Q: The target is a bacterial acetyltransferase of the GNAT family: MNITDRDITPAELERIYDDFRQIEMADGVPQRKTERFQFVLEDSGAVIGYVSGITEHKWFYLTDLWIAEPHRRHGLGTKLLTMLEQKAADIGMEHIYLWTAGFTNPLFYEKNGYTRFALLENKCEVEGYHQIGYRKDLT

The starting design is a 79-residue minibinder: MSEKAQIVARLIKKAFNSPHFNIFSVKVMVKGIRELESKNEKRELIEMMFKEAEEKAGPAYVRFEIYKILEELEKEVNQ

Modelled complex:
């Protein structure tokens, strides 16, 4: 038995993923089918807003929500978020979650019915610059 | 497709659909691609990774880090 400081090979990593999947199969976990759903907001031929997420079984992972600076604080973020939430519900997702960037105002998600499930304080080495986990039930 | 390329192709598909996926998995895939002899196989796998990242990778900044890695690898292959 040897413990070695080396890179794992592609074949070794594939075997690890296979083993994890075999454990999931034995426990009755369905095959995960990851799909992206997104909306793009355009104004005069320019993209000024974007919202995106991916499916993870019955959880929808909100990966991006962005509004271009001149258009912020006009309700567009809420509009895009609500549209994606409805899409997630329509395709059968039961929950939605996200991780904020350190620059994100946490009150935005709280106002939209999200509850905090995690806090990683000062993660980016700046005081008060946290990463916060938020979630919302869609059903 | 060669045996080595088939291993990388399977790893790409499995990793991007796994909750255990992370950016290190991409670096392992890239190393596997670099070890192939056929430029056509390398290009095919790079394209597969672009498609998987676009569809399945998480936030935009993660996707763009993957794109940067793949663009550098693509330049290397085309030299």
């Amino acid at each position: 038995m040897n413990i070695t400081d080396r890179d794992i090979t592609p074949a070794e990593l594939e075997r690890i993923y296979d083993d994890f999947r075999q454990i999931e199969m034995a426990d009755g976990v369905p095959q995960r089918k990851t799909e992206r759903f997104q909306f793009v907001l355009e104004d005069s031929g320019a993209v000024i807003g974007y919202v995106s997420g991916i499916t993870e079984h019955k959880w929808f992972y909100l990966t991006d929500l962005w509004i271009a600076e001149p258009h912020r604080r006009h309700g567009l973020g809420t509009k895009l978020l609500t549209m994606l939430e409805q899409k997630a519900a329509d395709i059968g997702m039961e929950h939605i979650y996200l991780w904020t960037a350190g620059f994100t105002n946490p009150l935005f998600y709280e106002k939209n019915g999200y509850t905090r499930f995690a806090l990683l304080e000062n993660k980016c080495e700046v005081e008060g610059y946290h990463q916060i986990g938020y979630r919302k039930d869609l059903t | 497709m060669s045996e080595k390329a088939q291993i990388v192709a399977r790893l790409i598909k499995k990793a991007f659909n796994s909750p255990h996926f992370n950016i290190f998995s991409v670096k392992v895939m890239v190393k596997g691609i670099r070890e192939l002899e056929s430029k056509n196989e390398k290009r095919e796998l790079i394209e597969m990774m672009f498609k998987e990242a676009e569809e399945k990778a998480g936030p935009a900044y993660v996707r763009f880090e993957i794109y940067k890695i793949l663009e550098e690898l693509e330049k290397e292959v085309n030299q």

How does it sit on the target?

A: All structures and binding effects here are computed predictions, with nothing measured in a laboratory. The binder's first two helices lie against the target helix bearing Pro10, Leu13, Glu14 and Tyr17. The end of its third helix, the following loop and the start of its fourth meet the target's strands around Arg36, Tyr50 and Asp64.

Q: What happens with P19Q, V28L and R63H in the binder?

A: Loop residue Pro19 touches target Arg32, and Val28 in the second helix touches target Pro10 and Leu13. Arg63 in the fourth lies against target Arg36, hydrogen-bonds to Tyr50 and forms a salt bridge with Asp64. This candidate is predicted to bind far more weakly. It has no reliable placement, so the cause is unclear.

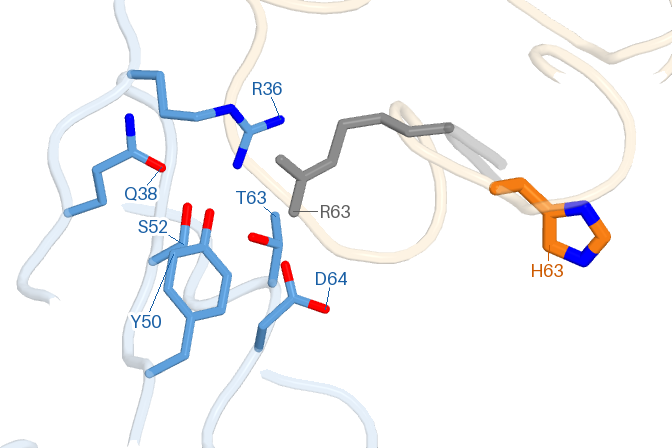
R63H is overlaid on the earlier pose near target Arg36, Tyr50 and Asp64, with the old side chain gray, the new orange and target residues blue. In every panel, a dashed line is a polar contact in that particular model; the discussion ignores those that don't recur across predictions.

Q: What about L11M, A15Q and P19A?

A: In the first helix, Leu11 nestles among target Pro10, Leu13, Glu14 and Tyr17, and Ala15 meets that same tyrosine. Pro19 touches target Arg32. Predicted binding is much weaker, with no dependable pose. Longer side chains may fit poorly against the target helix.

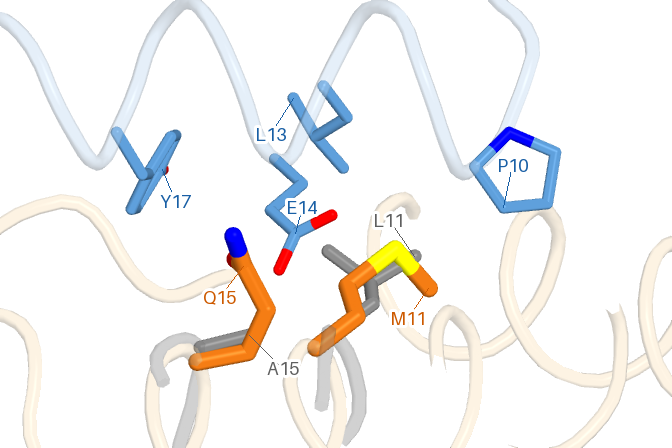
L11M and A15Q are shown with target Pro10, Leu13, Glu14 and Tyr17.

Q: And R10Q, V28L and K56L?

A: Arg10 forms a salt bridge with target Glu14, Val28 contacts target Pro10 and Leu13, and Lys56 rests on target Thr34. The candidate is predicted to bind far more weakly and cannot be placed with confidence. Losing the charge pair may contribute.

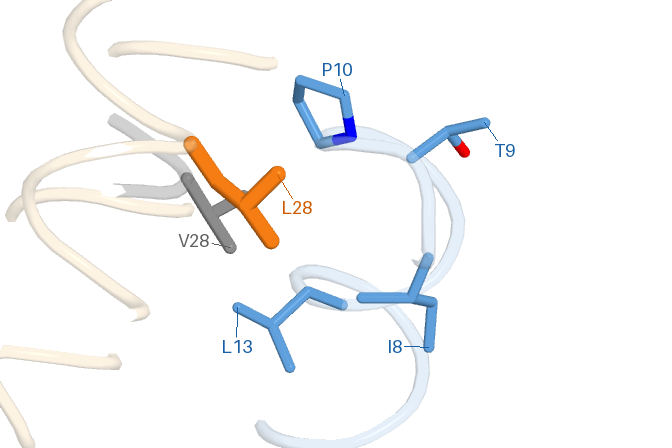
V28L appears beside target Ile8, Thr9, Pro10 and Leu13.

Q: How do R10Y, E55W and A57Q fare?

A: Arg10 pairs with target Glu14, while Glu55 and the backbone of Ala57 hydrogen-bond to target Arg36. Much weaker binding is predicted, and the pose is uncertain. Lost polar contacts or added bulk could be responsible.

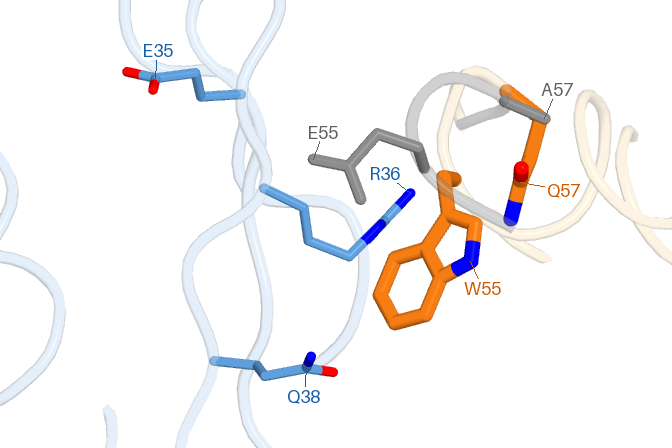
E55W and A57Q are drawn with target Glu35, Arg36 and Gln38.

Q: What do V8T, F21I and R63K do?

A: Val8 and Phe21 only graze target Pro10 and Tyr17, respectively, while Arg63 bonds to target Tyr50 and Asp64. This candidate is predicted to bind far more weakly, without a settled pose. Lysine keeps the charge but may lack arginine's reach and hydrogen-bonding geometry, though the other changes could matter too.

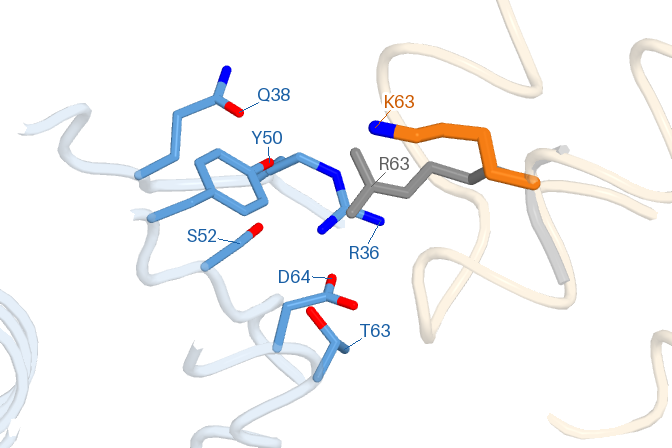
R63K is shown near target Arg36, Tyr50 and Asp64.

Q: What about V8I, N17D and F24T?

A: Val8 grazes target Pro10, Asn17 at the first helix's end brushes target Arg32 and Thr34, and Phe24 rests on target Ile8. The candidate is predicted to bind more tightly and becomes the best design so far. Asp17 hydrogen-bonds to the backbone and side chain of target Thr34. Binder Ile8 still only grazes the target, Thr24 has no lasting contact, and Lys14 stops packing against target Asp18. The new bonds may explain the gain, but no change is isolated.

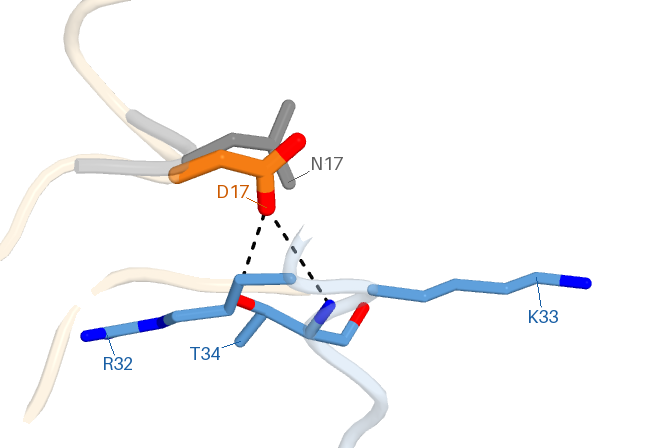
N17D appears with target Arg32, Lys33 and Thr34.

Q: Building on that, what do L11F and R63W give?

A: Leu11 sits against the target helix, and Arg63 bonds to target Tyr50 and Asp64. The prediction is far weaker binding, with no trustworthy placement. Tryptophan cannot keep the salt bridge, and either ring may crowd its site.

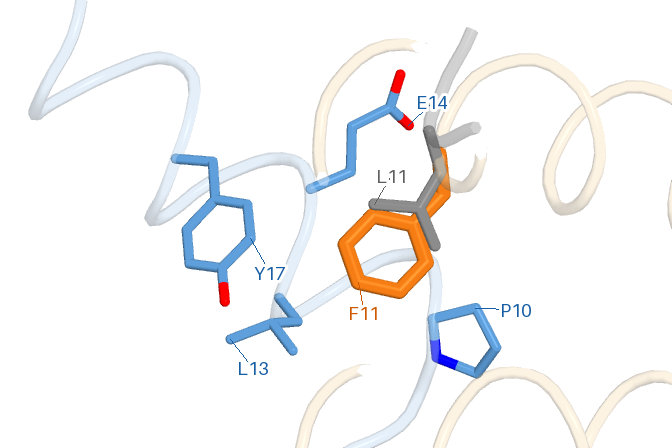
L11F is drawn among target Pro10, Leu13, Glu14 and Tyr17.

Q: And L11F with A15G and S18D?

A: Leu11, Ala15 and loop residue Ser18 all touch target Tyr17. This combination is predicted to bind much more weakly, and its pose is unresolved. Packing around the tyrosine may suffer, and glycine may loosen the helix.

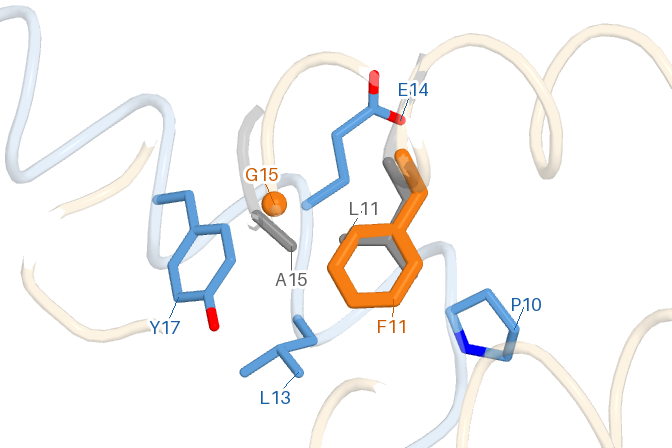
L11F and A15G are shown with target Pro10, Leu13, Glu14 and Tyr17.

Q: What comes of K31R and A57G?

A: Lys31 in the second helix forms a salt bridge with target Asp7, and Ala57 bonds through its backbone to target Arg36. Tighter binding is predicted, so both changes carry forward. Arg31 keeps the bridge and also lies against target Asp7, while Gly57 keeps the backbone bond. Arginine's broader tip or a more flexible loop could be helping.

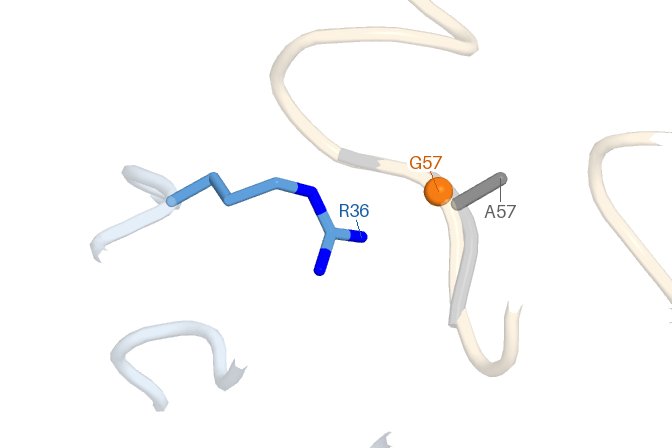
A57G appears beside target Arg36.

Q: What about A60D and R63Q?

A: Both positions engage target Asp64, Ala60 through its backbone and Arg63 through its charge. The candidate is predicted to bind far more weakly than the best design so far, with no reliable pose. Removing a positive charge and adding a negative one beside an aspartate plausibly causes repulsion.

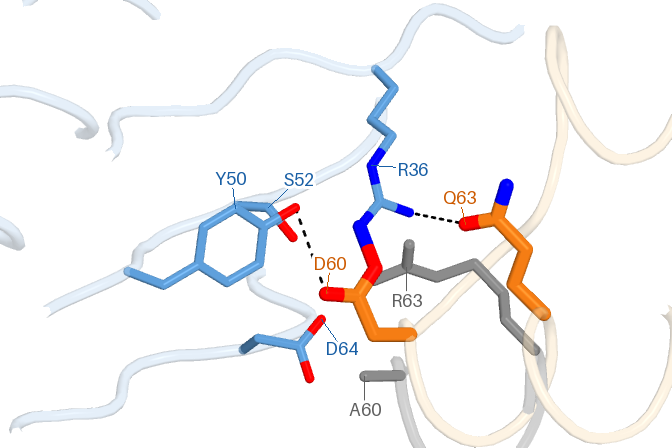
R63Q and A60D are drawn with target Arg36, Tyr50, Ser52 and Asp64.

Q: And G58E with R63D?

A: Gly58 in the loop makes a backbone hydrogen bond to target Arg36, and Arg63 pairs with target Asp64. Modelled binding is much weaker, and the placement is uncertain. Again, acids near the target's aspartate are a likely problem.

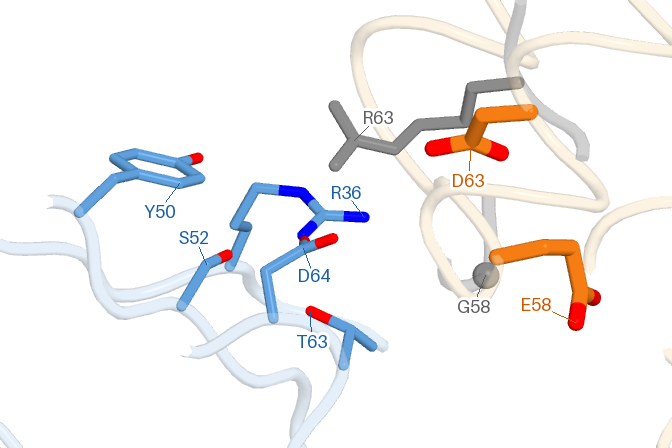
R63D and G58E are shown near target Arg36, Tyr50, Thr63 and Asp64.

Q: How do S18A, H20F and G58A fare?

A: These are all loop positions: Ser18 touches target Tyr17, His20 touches target Phe20, and Gly58 bonds to target Arg36. The candidate is predicted to bind far more weakly. Ala18 keeps its contact, but the binder's new Phe20 finds no steady partner. Ala58 trades the backbone bond for contact with target Ile54 and Thr63, and Arg63 no longer rests on target Arg36. Even a methyl group may shift this loop.

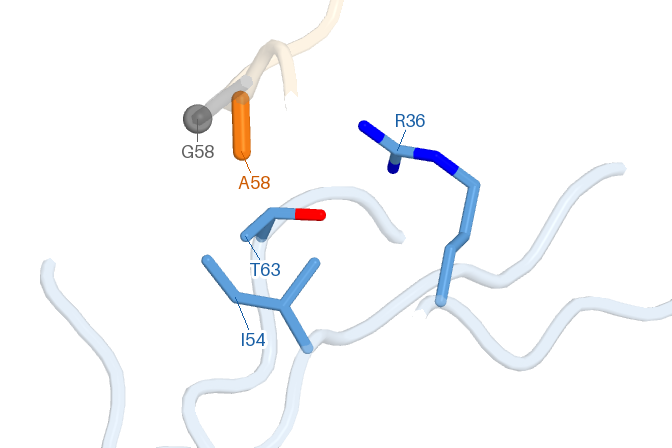
G58A appears with target Arg36, Ile54 and Thr63.

Q: What do K14T, V28T and E54R do?

A: Lys14 forms salt bridges with target Glu14 and Asp18, Val28 touches target Ile8, Pro10 and Leu13, and Glu54's backbone bonds to target Arg36. Weaker binding is predicted. Thr14 touches target Tyr17 instead, Thr28 adds target Thr9, Arg54 keeps the backbone bond, and Asp17 gains one to target Arg32. The lost salt bridges may outweigh these additions.

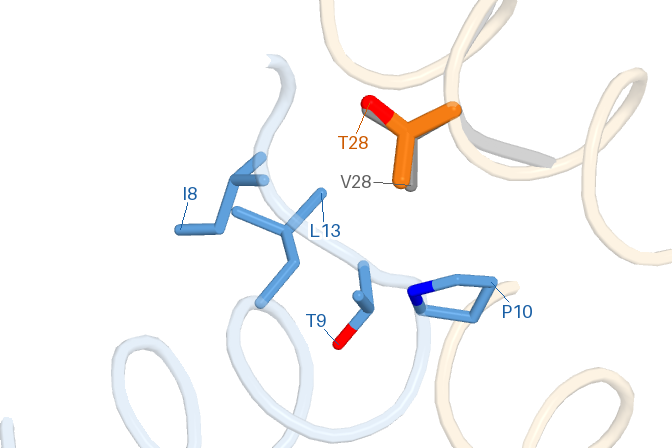
V28T is drawn beside target Ile8, Thr9, Pro10 and Leu13.

Q: What about I7L, D17P and K56P?

A: Ile7 rests on target Pro10 and Ala11, while Asp17 and Lys56 both meet target Thr34. This candidate is predicted to bind much more weakly and has no convincing pose. Proline cannot reproduce aspartate's hydrogen bonds and may distort both helix ends.

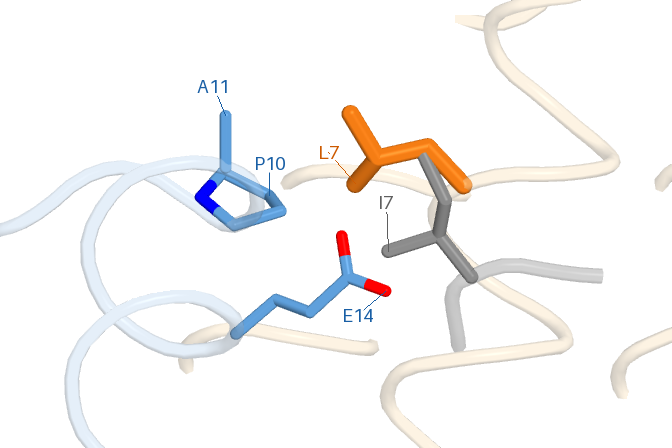
I7L is shown with target Pro10, Ala11 and Glu14.

Q: And N22T, S25T and M49I?

A: Ser25 in the second helix hydrogen-bonds to target Tyr17, while Asn22 and Met49 have no lasting target contact. Predicted to bind more tightly, this becomes the best design so far. Thr25 keeps the bond and packs against target Leu13 and Tyr17. Arg31 and Glu55 gain hydrogen bonds to the backbones of target Ile8 and Arg36, respectively. Thr25's extra methyl is a plausible cause, though Thr22 and Ile49, still without steady contacts, could act indirectly.

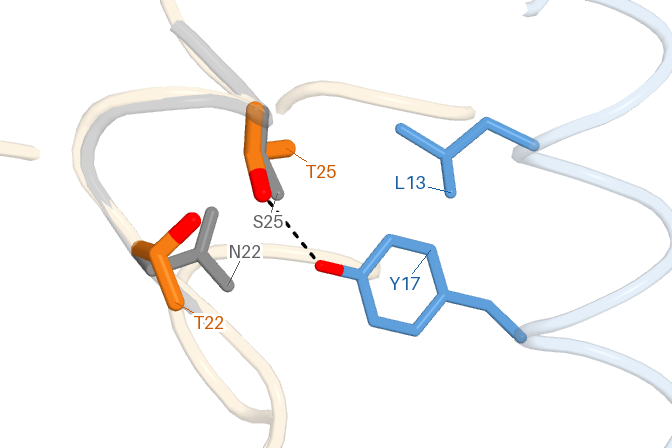
S25T and N22T appear with target Leu13 and Tyr17.

Q: What happens with D17N and R31F?

A: Asp17 bonds to target Thr34, and Arg31 holds target Asp7 and Ile8. The candidate is predicted to bind more weakly. Asn17 keeps its hydrogen bonds, so they do not require a charge, but Phe31 loses steady contact. That points to the missing arginine, despite new contacts from His20 to target Tyr17 and Val28 to target Thr9.

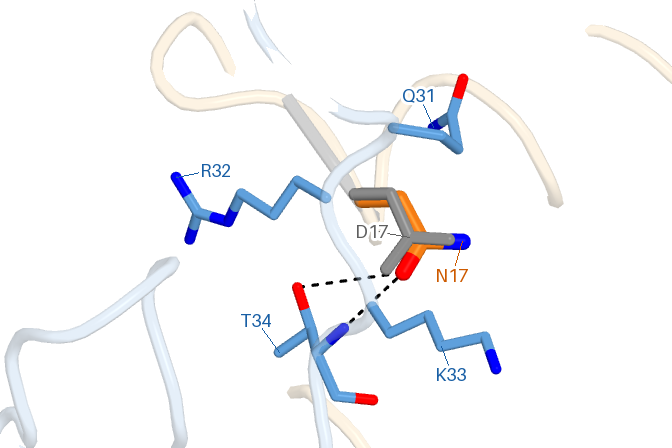
D17N is drawn near target Gln31, Arg32, Lys33 and Thr34.

Q: How about L11F, K14V and E54A?

A: Leu11 lies on the target helix, Lys14 pairs with target Glu14 and Asp18, and Glu54's backbone bonds to target Arg36. Binding is predicted to be far weaker. Phe11 and Ala54 keep their contacts and His20 gains target Tyr17, but Val14 has no steady partner. Binder Ile7 and Ile8 lose their packing against target Pro10, as does Arg10 against target Glu14. The lost salt bridges probably hurt, and the larger ring may push the helix outward.

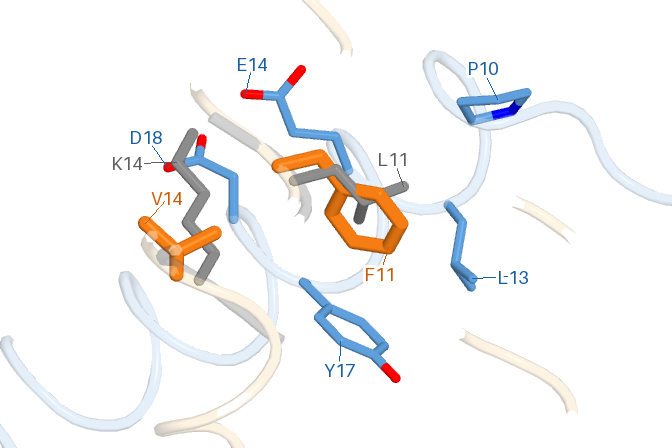
L11F and K14V are shown with target Pro10, Leu13, Glu14, Tyr17 and Asp18.

Q: What do N40K and Y61S give?

A: Neither Asn40 in the third helix nor Tyr61 in the fourth consistently touches the target. Predicted binding is about the same, and the changes are not kept. The new residues make no steady contact either, which likely explains it.

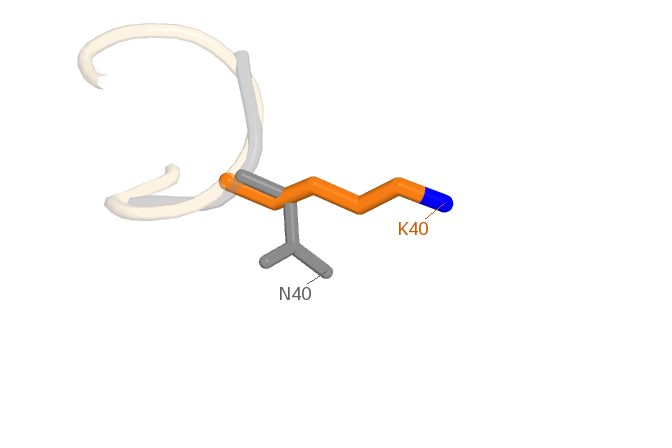
N40K is shown with no target residue close enough to draw.

Q: And G32W, E54Y and E55Y?

A: Gly32 in the second helix skims target Pro10, while Glu54 and Glu55 hydrogen-bond to target Arg36. This candidate is predicted to bind far more weakly. Trp32 covers target Ile8, Thr9, Pro10 and Leu13, and Tyr54 keeps its backbone bond, but Tyr55 loses its bonds. Lys14, Ala15 and Thr25 also lose packing against the target helix, suggesting that the added bulk displaces the binder.

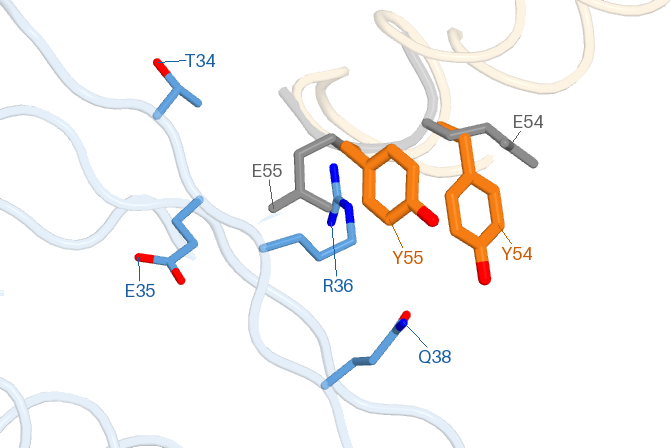
E55Y and E54Y appear with target Thr34, Glu35, Arg36 and Gln38.

Q: Which design is best overall?

A: The one carrying V8I, N17D, N22T, F24T, S25T, K31R, M49I and A57G. It is predicted to bind far more tightly than the start, with a confidently modelled interface. Its sequence is: MSEKAQIIARLIKKAFDSPHFTITTVKVMVRGIRELESKNEKRELIEMIFKEAEEKGGPAYVRFEIYKILEELEKEVNQ

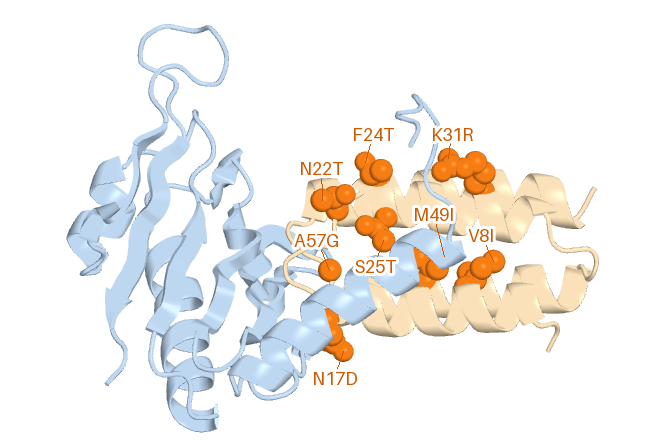
The whole final complex shows the target pale blue, the binder pale orange and side chains that differ from the start as orange spheres.

Q: What does this target want from a binder?

A: Along the target helix, the predictions favor compact nonpolar side chains at binder Ile7, Leu11, Ala15 and Val28, with Thr25 offering both a hydroxyl and a methyl to target Tyr17. They favor positive partners for the target's acids: Arg10 and Lys14 for the Glu14 and Asp18 patch, Arg31 for Asp7, and Arg63 for Asp64. They also favor a hydrogen-bond acceptor at binder position 17 for target Thr34, and Glu55 with a glycine-rich loop whose backbone meets target Arg36.

They disfavor removing those positive charges, placing acids near target Asp64, putting prolines in the contacting helices, and adding large rings at binder positions 11, 32 or 55. Because every candidate combines changes, each preference for a single position remains an inference.